# Mutating a nanobody against a Methylobacterium DUF4232 protein

The target is a DUF4232 domain-containing protein from Methylobacterium: MRRIRTSRPAAAFLAAGLIVTCATPTRADAALVLRETRLHTPPDSHEPQRAMVNLRNTGPDLATNVTVLCTFTGAGGAVLDTQQASVPEVVGLADVQAETIYYGWPRASGATCRLAEPH

The starting nanobody, numbered sequentially along its chain: QVQLQESGGGLVQAGDSLRLSCAASGRTSRIAAMGWFRQAPGKEREFVAGIIRSNGITHYADFVKGRFTISRDNVKNTVYLQMNSLKPEDTAVYYCAARYPGTVGGKPTGYNYWGQGTQVTVSS

The predicted pose of the binder on its target:
């Protein structure tokens, strides 16, 4: 399971005994899991191959600015291309699909994807 | 929305060199990759060489073995295939191809455009 750091809201107190928590609108980390990667090879040579990825946010917090990096490989494992997809938000406890497209040749025989680490 | 025109084919002897050109016209700024394929009589069309626009990385079929070089002139939107040390087994129709991004129902996809082909004949 990959971990993404979460910014916690700061608490502020008022004199009337009212407790107000202010959420910071910063980057949010979540327990994102890359559940499945599939290389789709269309039978029609007019369509490009795709790496299709399922993401799961296993935690309750919103994940933002998620980047998926996919490496397309040919016969013998040679790297053909690396492509990325941006997923702006993944709501807590939600599944999201992402995909990247390989536009080149020769046709890839495999694709591996990973979540990019936040910087 | 893209037209491709090959040129430079012909009849040569084994060991000779030949340079193929493929001029792209139309909406060329969005072409994502270009390449060369070939088809000999009774055989399937096979990949020869390709170049990816975004990173400039080139790829070659194993049978090329360093004899061919693909290059691109971004100003002219033209791709070249320099073929050296030609062999009779290189005899084929050579096709230029372009991979063009598109969308179908809001989903990104890609399309191939093909040239008409240029004959390369290598006599022994």
């Amino acid at each position: 399971m990959r971990r993404i750091r979460t910014s916690r809201p700061a608490a502020a107190f008022l004199a009337a005994g009212l407790i107000v928590t202010c959420a910071t609108p910063t980057r949010a980390d979540a327990a994102l899991v890359l559940r499945e990667t599939r290389l789709h090879t269309p039978p029609d040579s007019h369509e490009p191959q795709r790496a299709m990825v399922n993401l799961r946010n296993t935690g309750p917090d919103l994940a933002t600015n998620v980047t998926v990096l996919c490496t397309f490989t040919g016969a013998g494992g040679a790297v053909l291309d690396t492509q990325q997809a941006s997923v702006p938000e993944v709501v807590g406890l939600a599944d999201v699909q992402a995909e990247t497209i390989y536009y080149g040749w020769p046709r890839a025989s495999g694709a591996t994807c990973r979540l990019a680490e936040p910087h | 929305q893209v037209q491709l025109q090959e040129s430079g084919g012909g009849l040569v002897q084994a060991g000779d060199s030949l340079r193929l050109s493929c001029a792209a016209s139309g909406r060329t700024s969005r072409i994502a990759a270009m390449g060369w394929f070939r088809q000999a009589p009774g055989k399937e069309r096979e990949f020869v060489a390709g170049i990816i626009r975004s990173n400039g990385i080139t790829h070659y079929a194993d049978f090329v073995k360093g004899r061919f070089t693909i290059s691109r002139d971004n100003v002219k939107n033209t791709v070249y295939l320099q073929m050296n040390s030609l062999k009779p087994e290189d005899t084929a129709v050579y096709y230029c191809a372009a991979r063009y991004p598109g969308t179908v129902g809001g989903k990104p996809t890609g399309y191939n455009y093909w040239g008409q082909g240029t004959q390369v004949t290598v006599s022994s």

All structures and changes in binding described here are computed predictions, not experimental observations.

## Trial 1: G35S

The binder's G35, in CDR1, only grazes the target's W105. Is G35S predicted to favor binding or disfavor it?

It strongly disfavors it. No reliable complex emerges, perhaps because even serine is too large for the space beside the tryptophan. The starting design remains the parent, the best design so far.

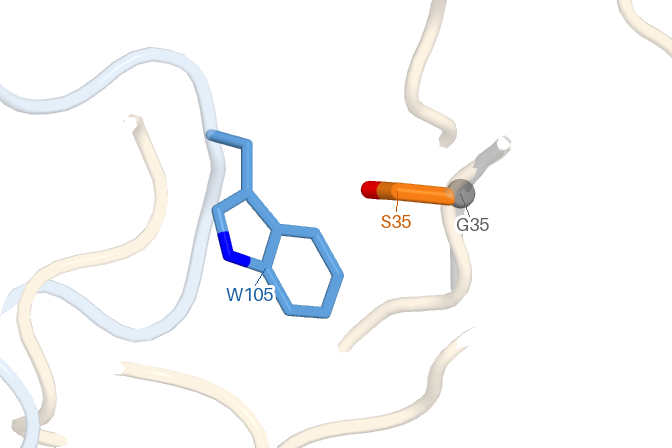
G35S is laid onto the parent's pose near target W105, with the old side chain gray, the new one orange and the target blue. These views use one predicted model apiece and draw its polar contacts as dashes; only those that persist from model to model count as bonds in the text.

## Trial 2: A33D

Also in CDR1, A33 packs against the target's W105. Does predicted binding get better or worse with A33D?

Much worse, most likely, and the binder has no dependable placement. Burying a charged carboxylate against an aromatic ring is probably costly, so alanine stays.

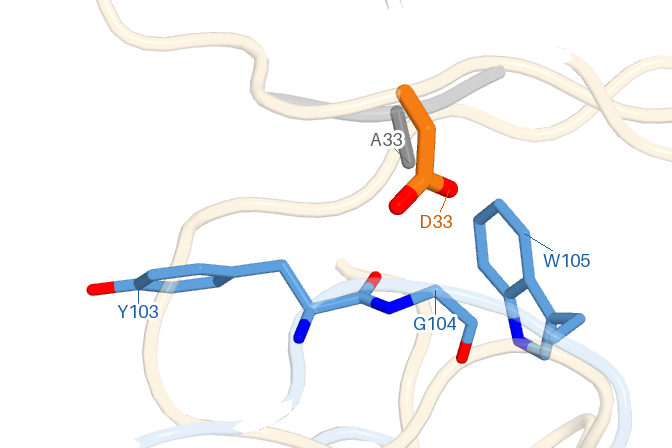
A33D is overlaid on the parent's pose beside target Y103, G104 and W105.

## Trial 3: T58A

The binder's T58, in CDR2, makes no lasting contact with the target. How does T58A compare with the parent in predicted affinity?

It outperforms the parent and takes its place. A58 makes no steady contact either, but nearby hydrogen bonds change hands. The binder's S54 replaces N55 as the partner of target D81, and N55 replaces H59 at the backbone of target L80. The benefit may come indirectly, from CDR2 settling differently.

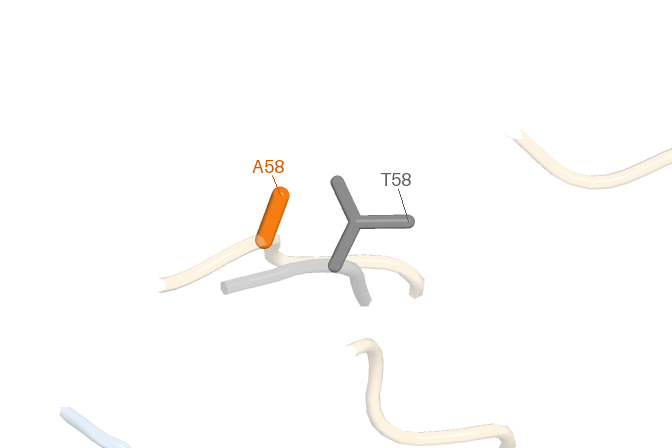
T58A is shown with no target residue close enough to draw.

## Trial 4: S54F

In CDR2, S54 now hydrogen-bonds to the target's D81. What would you expect from S54F?

Expect weaker binding. F54 finds no steady contact, and the bond from the binder's N55 to the target's L80 backbone also disappears. A large nonpolar ring seems poorly suited to a site beside a carboxylate. The parent keeps serine.

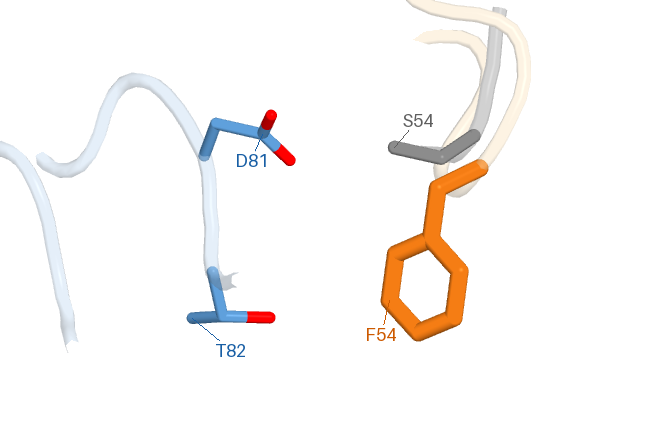
S54F is shown with target D81 and T82.

## Trial 5: T109P

The binder's T109, in CDR3, lightly touches the target's R50, I101 and Y103. Does T109P make a better binder in the model?

Yes, and it becomes the parent. P109 only brushes target P48, R50 and I101, while its neighbor P108 loses a backbone hydrogen bond to R50 and its packing on I101. In exchange, the binder's A33 packs on Y103, R99 bonds to the G104 backbone, and Y111 packs on H46. Proline restricts the backbone and may hold CDR3 in a shape that favors these contacts.

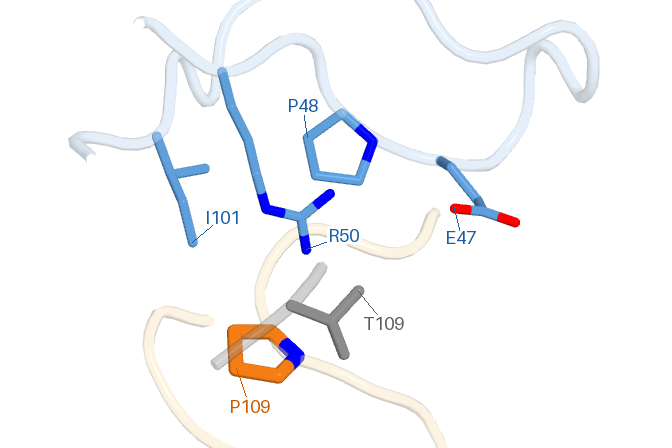
T109P is shown with target E47, P48, R50 and I101.

## Trial 6: S54R

The binder's S54 still hydrogen-bonds to target D81. Does S54R make the modelled association less stable?

No, stability is about the same, and the parent is retained. R54 only skims target D81 and T82, and the binder's N55 loses its bond to the L80 backbone. Phenylalanine gave up the same bonds and fared worse, so those losses alone cannot explain both results. Arginine may compensate through a loose attraction to the acidic D81.

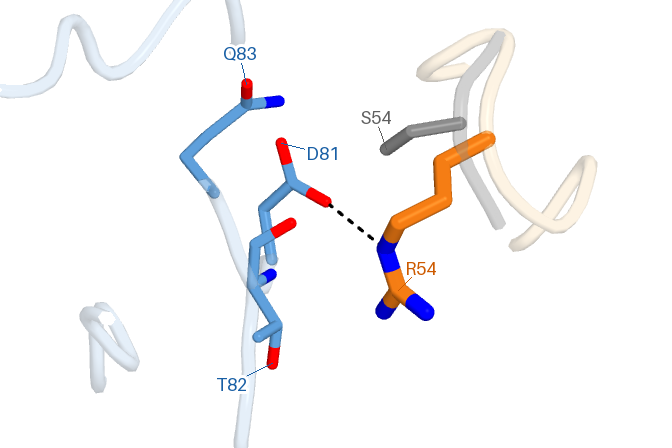
S54R is shown with target D81, T82 and Q83.

## Trial 7: A33P, P109G and N112Q

The binder's A33 packs on target Y103 and W105, while P109 brushes P48, R50 and I101. In CDR3, N112 packs on target H46 and W105, hydrogen-bonds to W105, and forms a backbone-to-backbone bond with H46. Are A33P, P109G and N112Q together predicted to favor binding or disfavor it?

They strongly disfavor it and are discarded. The model cannot place the binder with confidence. Proline might distort CDR1, glycine might loosen CDR3, and glutamine might overreach its partner, but this trial cannot separate those effects.

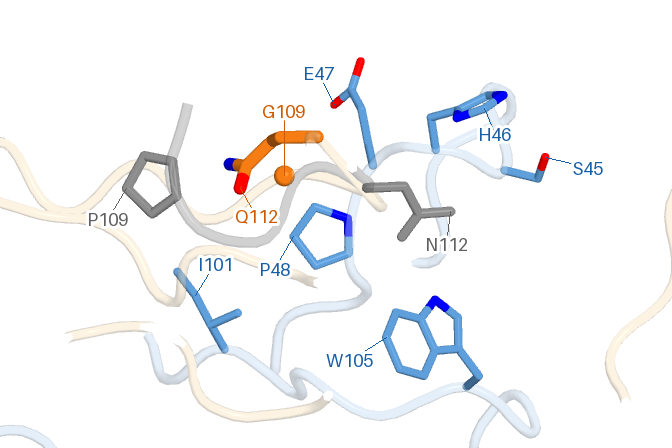
N112Q and P109G are laid onto the parent's pose with target S45, H46, E47, P48, I101 and W105.

## Trial 8: R99Y, G110L and N112M

In CDR3, R99 packs on target P48, Y103 and W105 and hydrogen-bonds to the backbone of Y103 and G104, although it lies near the target's like-charged R107. The binder's G110 grazes H46, P48 and Y103, and N112 holds H46 and W105. Does predicted binding get better or worse with R99Y, G110L and N112M?

Much worse, most likely, so the parent stands. Y99 and M112 still pack against the target, but the hydrogen bonds at both positions vanish, and L110 has no steady contact. The binder's Y111 shifts from H46 to Y103, and A33 loses Y103. Packing seems a poor substitute for those bonds, though no single mutation can be blamed.

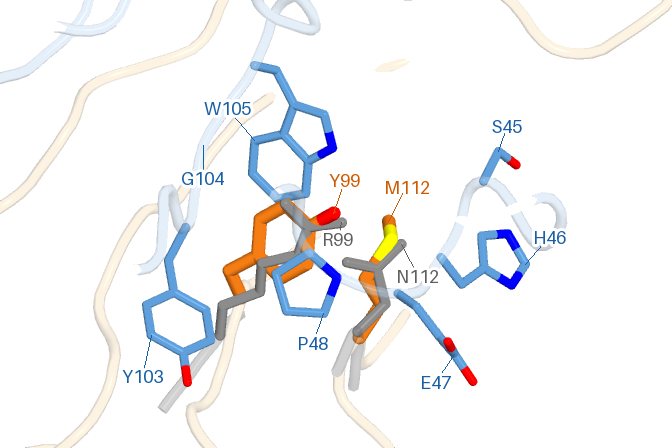
R99Y and N112M are shown among target S45, H46, E47, P48, Y103, G104 and W105.

## Trial 9: G35E, Y111S and N112S

In CDR3, Y111 hydrogen-bonds to target D44 and E47 and packs on H46 and E47. The binder's G35 sits beside W105, and N112 bonds to H46 and W105. How does a variant with G35E, Y111S and N112S compare with the parent in predicted affinity?

It falls far short, yields no trustworthy complex and is dropped. Glutamate brings bulk and charge where even serine was poorly tolerated, and the two shorter CDR3 side chains may also fail to reach their partners.

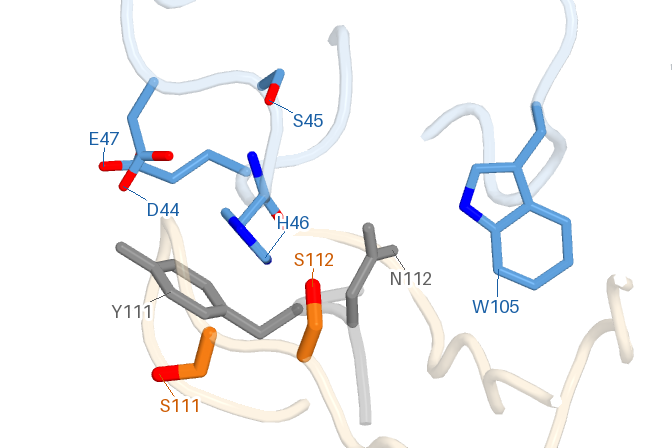
N112S and Y111S are overlaid on the parent's pose with target D44, S45, H46, E47 and W105.

## Trial 10: R99K, Y100R and P101F

In this stretch of CDR3, R99 bonds to the target's Y103 and G104 backbone, Y100 barely meets Y103, and P101 packs against it. What would you expect from R99K, Y100R and P101F together?

Expect much weaker binding, with no reliable pose and no change of parent. Lysine keeps arginine's charge but lacks its flat group of hydrogen-bond donors. That may matter, although either neighboring mutation could also be responsible.

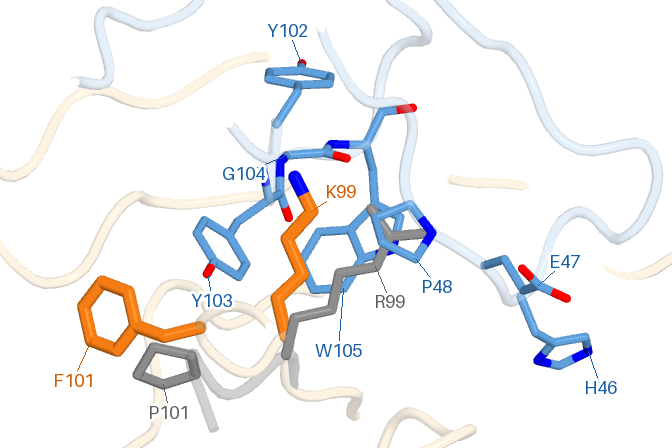
R99K and P101F are laid onto the parent's pose with target H46, E47, P48 and Y102 through W105.

## Trial 11: R99I

The binder's R99 lies against target P48, Y103 and W105 while bonding to the target's backbone. Does R99I alone make a better binder in the model?

No, a far worse one, with no convincing placement, so arginine stays. Isoleucine is shorter, branched and without side-chain donors. This isolated mutation suggests that arginine's reach and hydrogen bonding matter, which also fits the tyrosine and lysine variants.

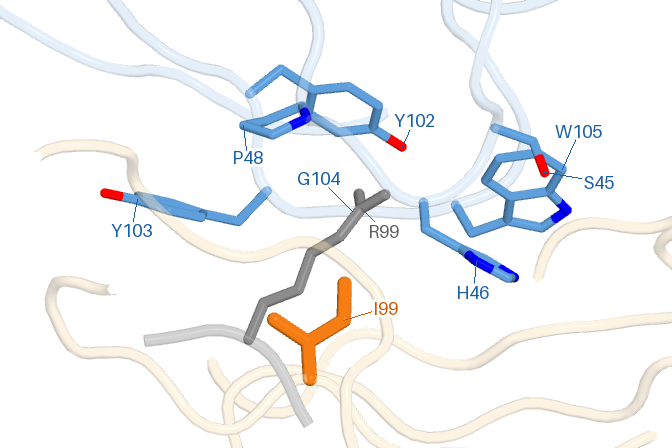
R99I is overlaid on the parent's pose with target S45, H46, P48 and Y102 through W105.

## Trial 12: M34V

In CDR1, M34 has only marginal contact with the target's W105. Does M34V make the modelled association less stable?

No, stability is about the same, and methionine is kept. V34 touches W105 just as lightly. The binder's I52 gains packing on Y102 and N112 gains a backbone bond to H46, while Y111 stops packing on E47 and N112 loses its bond to W105. This side chain probably faces the nanobody's core, where another hydrophobic residue can serve.

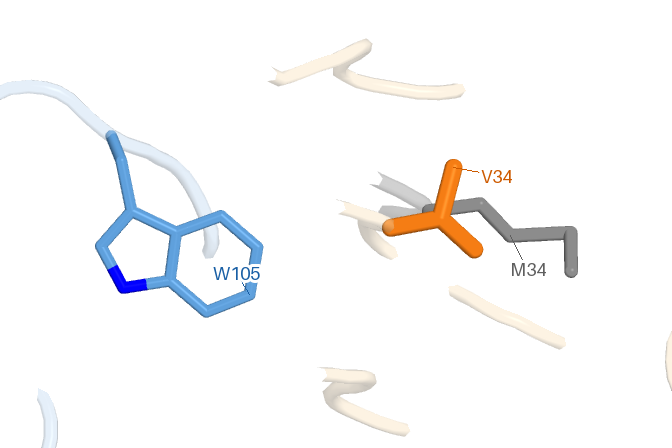
M34V is shown with target W105.

## Trial 13: G35D, G110V and N112Y

The binder's G35 grazes target W105, G110 grazes H46, P48 and Y103, and N112 bonds to H46 and W105. Are G35D, G110V and N112Y predicted to favor binding or disfavor it?

They strongly disfavor it, leaving no credible complex, and the parent is unchanged. All three add bulk around the target's H46 and W105, so crowding is plausible, though their separate contributions are unknown.

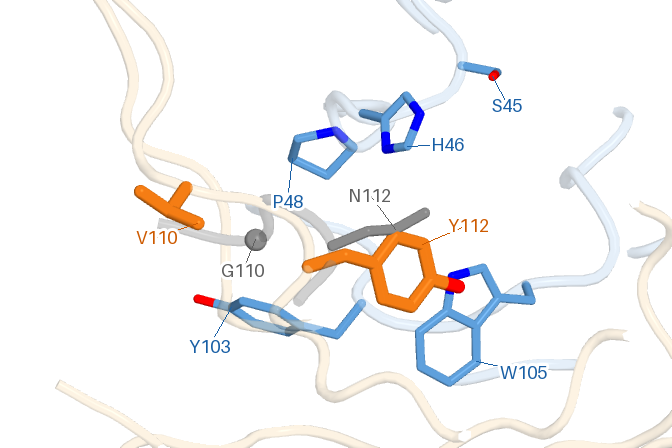
N112Y and G110V are laid onto the parent's pose with target S45, H46, P48, Y103 and W105.

## Trial 14: I52L, P101T and Y111F

In CDR2, I52 packs on target D81 and G104. In CDR3, P101 packs on Y103, and Y111 bonds to D44 and E47 while packing on H46 and E47. Does predicted binding get better or worse with I52L, P101T and Y111F?

Better, most likely, and all three enter the parent. L52 keeps only D81, while T101 keeps its packing and adds a backbone hydrogen bond to Y103. F111 gives up the tyrosine's hydrogen bonds and packs on E47 and P48, and the binder's A33 loses Y103. Replacing proline frees a backbone NH, which could explain the new bond, but the gain belongs to the three mutations together.

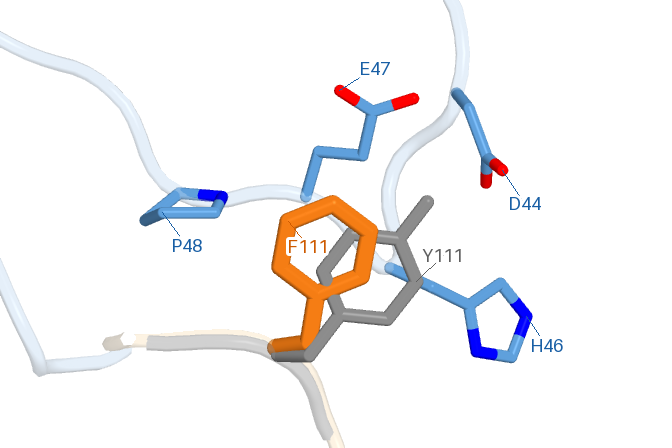
Y111F is shown with target D44, H46, E47 and P48.

## Trial 15: Y100D

The binder's Y100, in CDR3, makes only slight contact with target Y103. How does Y100D compare with the parent in predicted affinity?

It falls far short and is set aside. D100 still grazes Y103, but the binder's F111 loses its packing on E47 and P48, and N112 loses its backbone bond with H46. The tyrosine may support CDR3's shape, positioning the residues that do the touching.

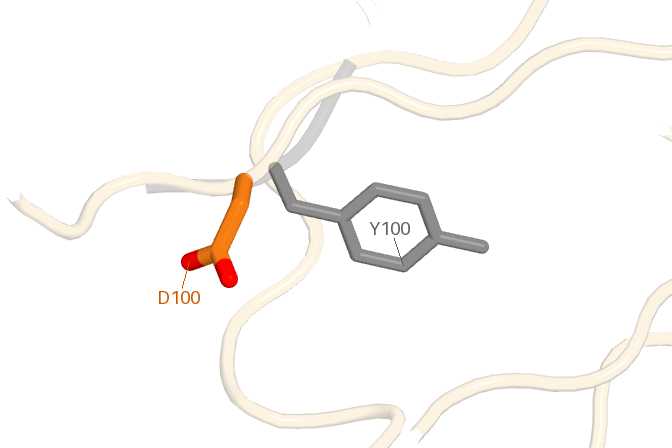
Y100D is shown with no target residue close enough to draw.

## The resulting design and what the target favors

The best design carries I52L, T58A, P101T, T109P and Y111F, and is predicted to bind far better than the starting nanobody: QVQLQESGGGLVQAGDSLRLSCAASGRTSRIAAMGWFRQAPGKEREFVAGILRSNGIAHYADFVKGRFTISRDNVKNTVYLQMNSLKPEDTAVYYCAARYTGTVGGKPPGFNYWGQGTQVTVSS

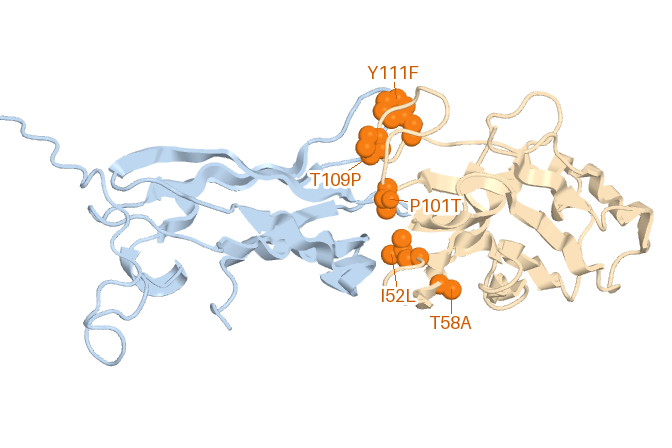
The final complex shows the target in pale blue, the binder in pale orange and the side chains that differ from the start as orange spheres.

The predictions favor a close, largely nonpolar pocket for the target's W105, lined by the binder's A33, A97 and framework residues F37 and F47, with glycine at 35 apparently leaving room. They favor arginine at binder position 99, which both packs on the target and bonds to its Y103 and G104 backbone. The binder's A32 and T101 also pack on Y103, and T101 adds a backbone bond.

At the target's H46 to P48 loop, the favored design has an aromatic ring at 111, with no need for a hydroxyl, and a compact, hydrogen-bonding asparagine at 112, though both positions were changed only in combinations. At target L80 and D81, the binder's H59 and L52 provide packing, and position 54 accepts serine or arginine better than phenylalanine.

The predictions argue against added bulk or negative charge beside W105 and against replacing the binder's R99. They also favor attention to loop shape, since A58, Y100 and P109 all appear to matter while scarcely touching the target.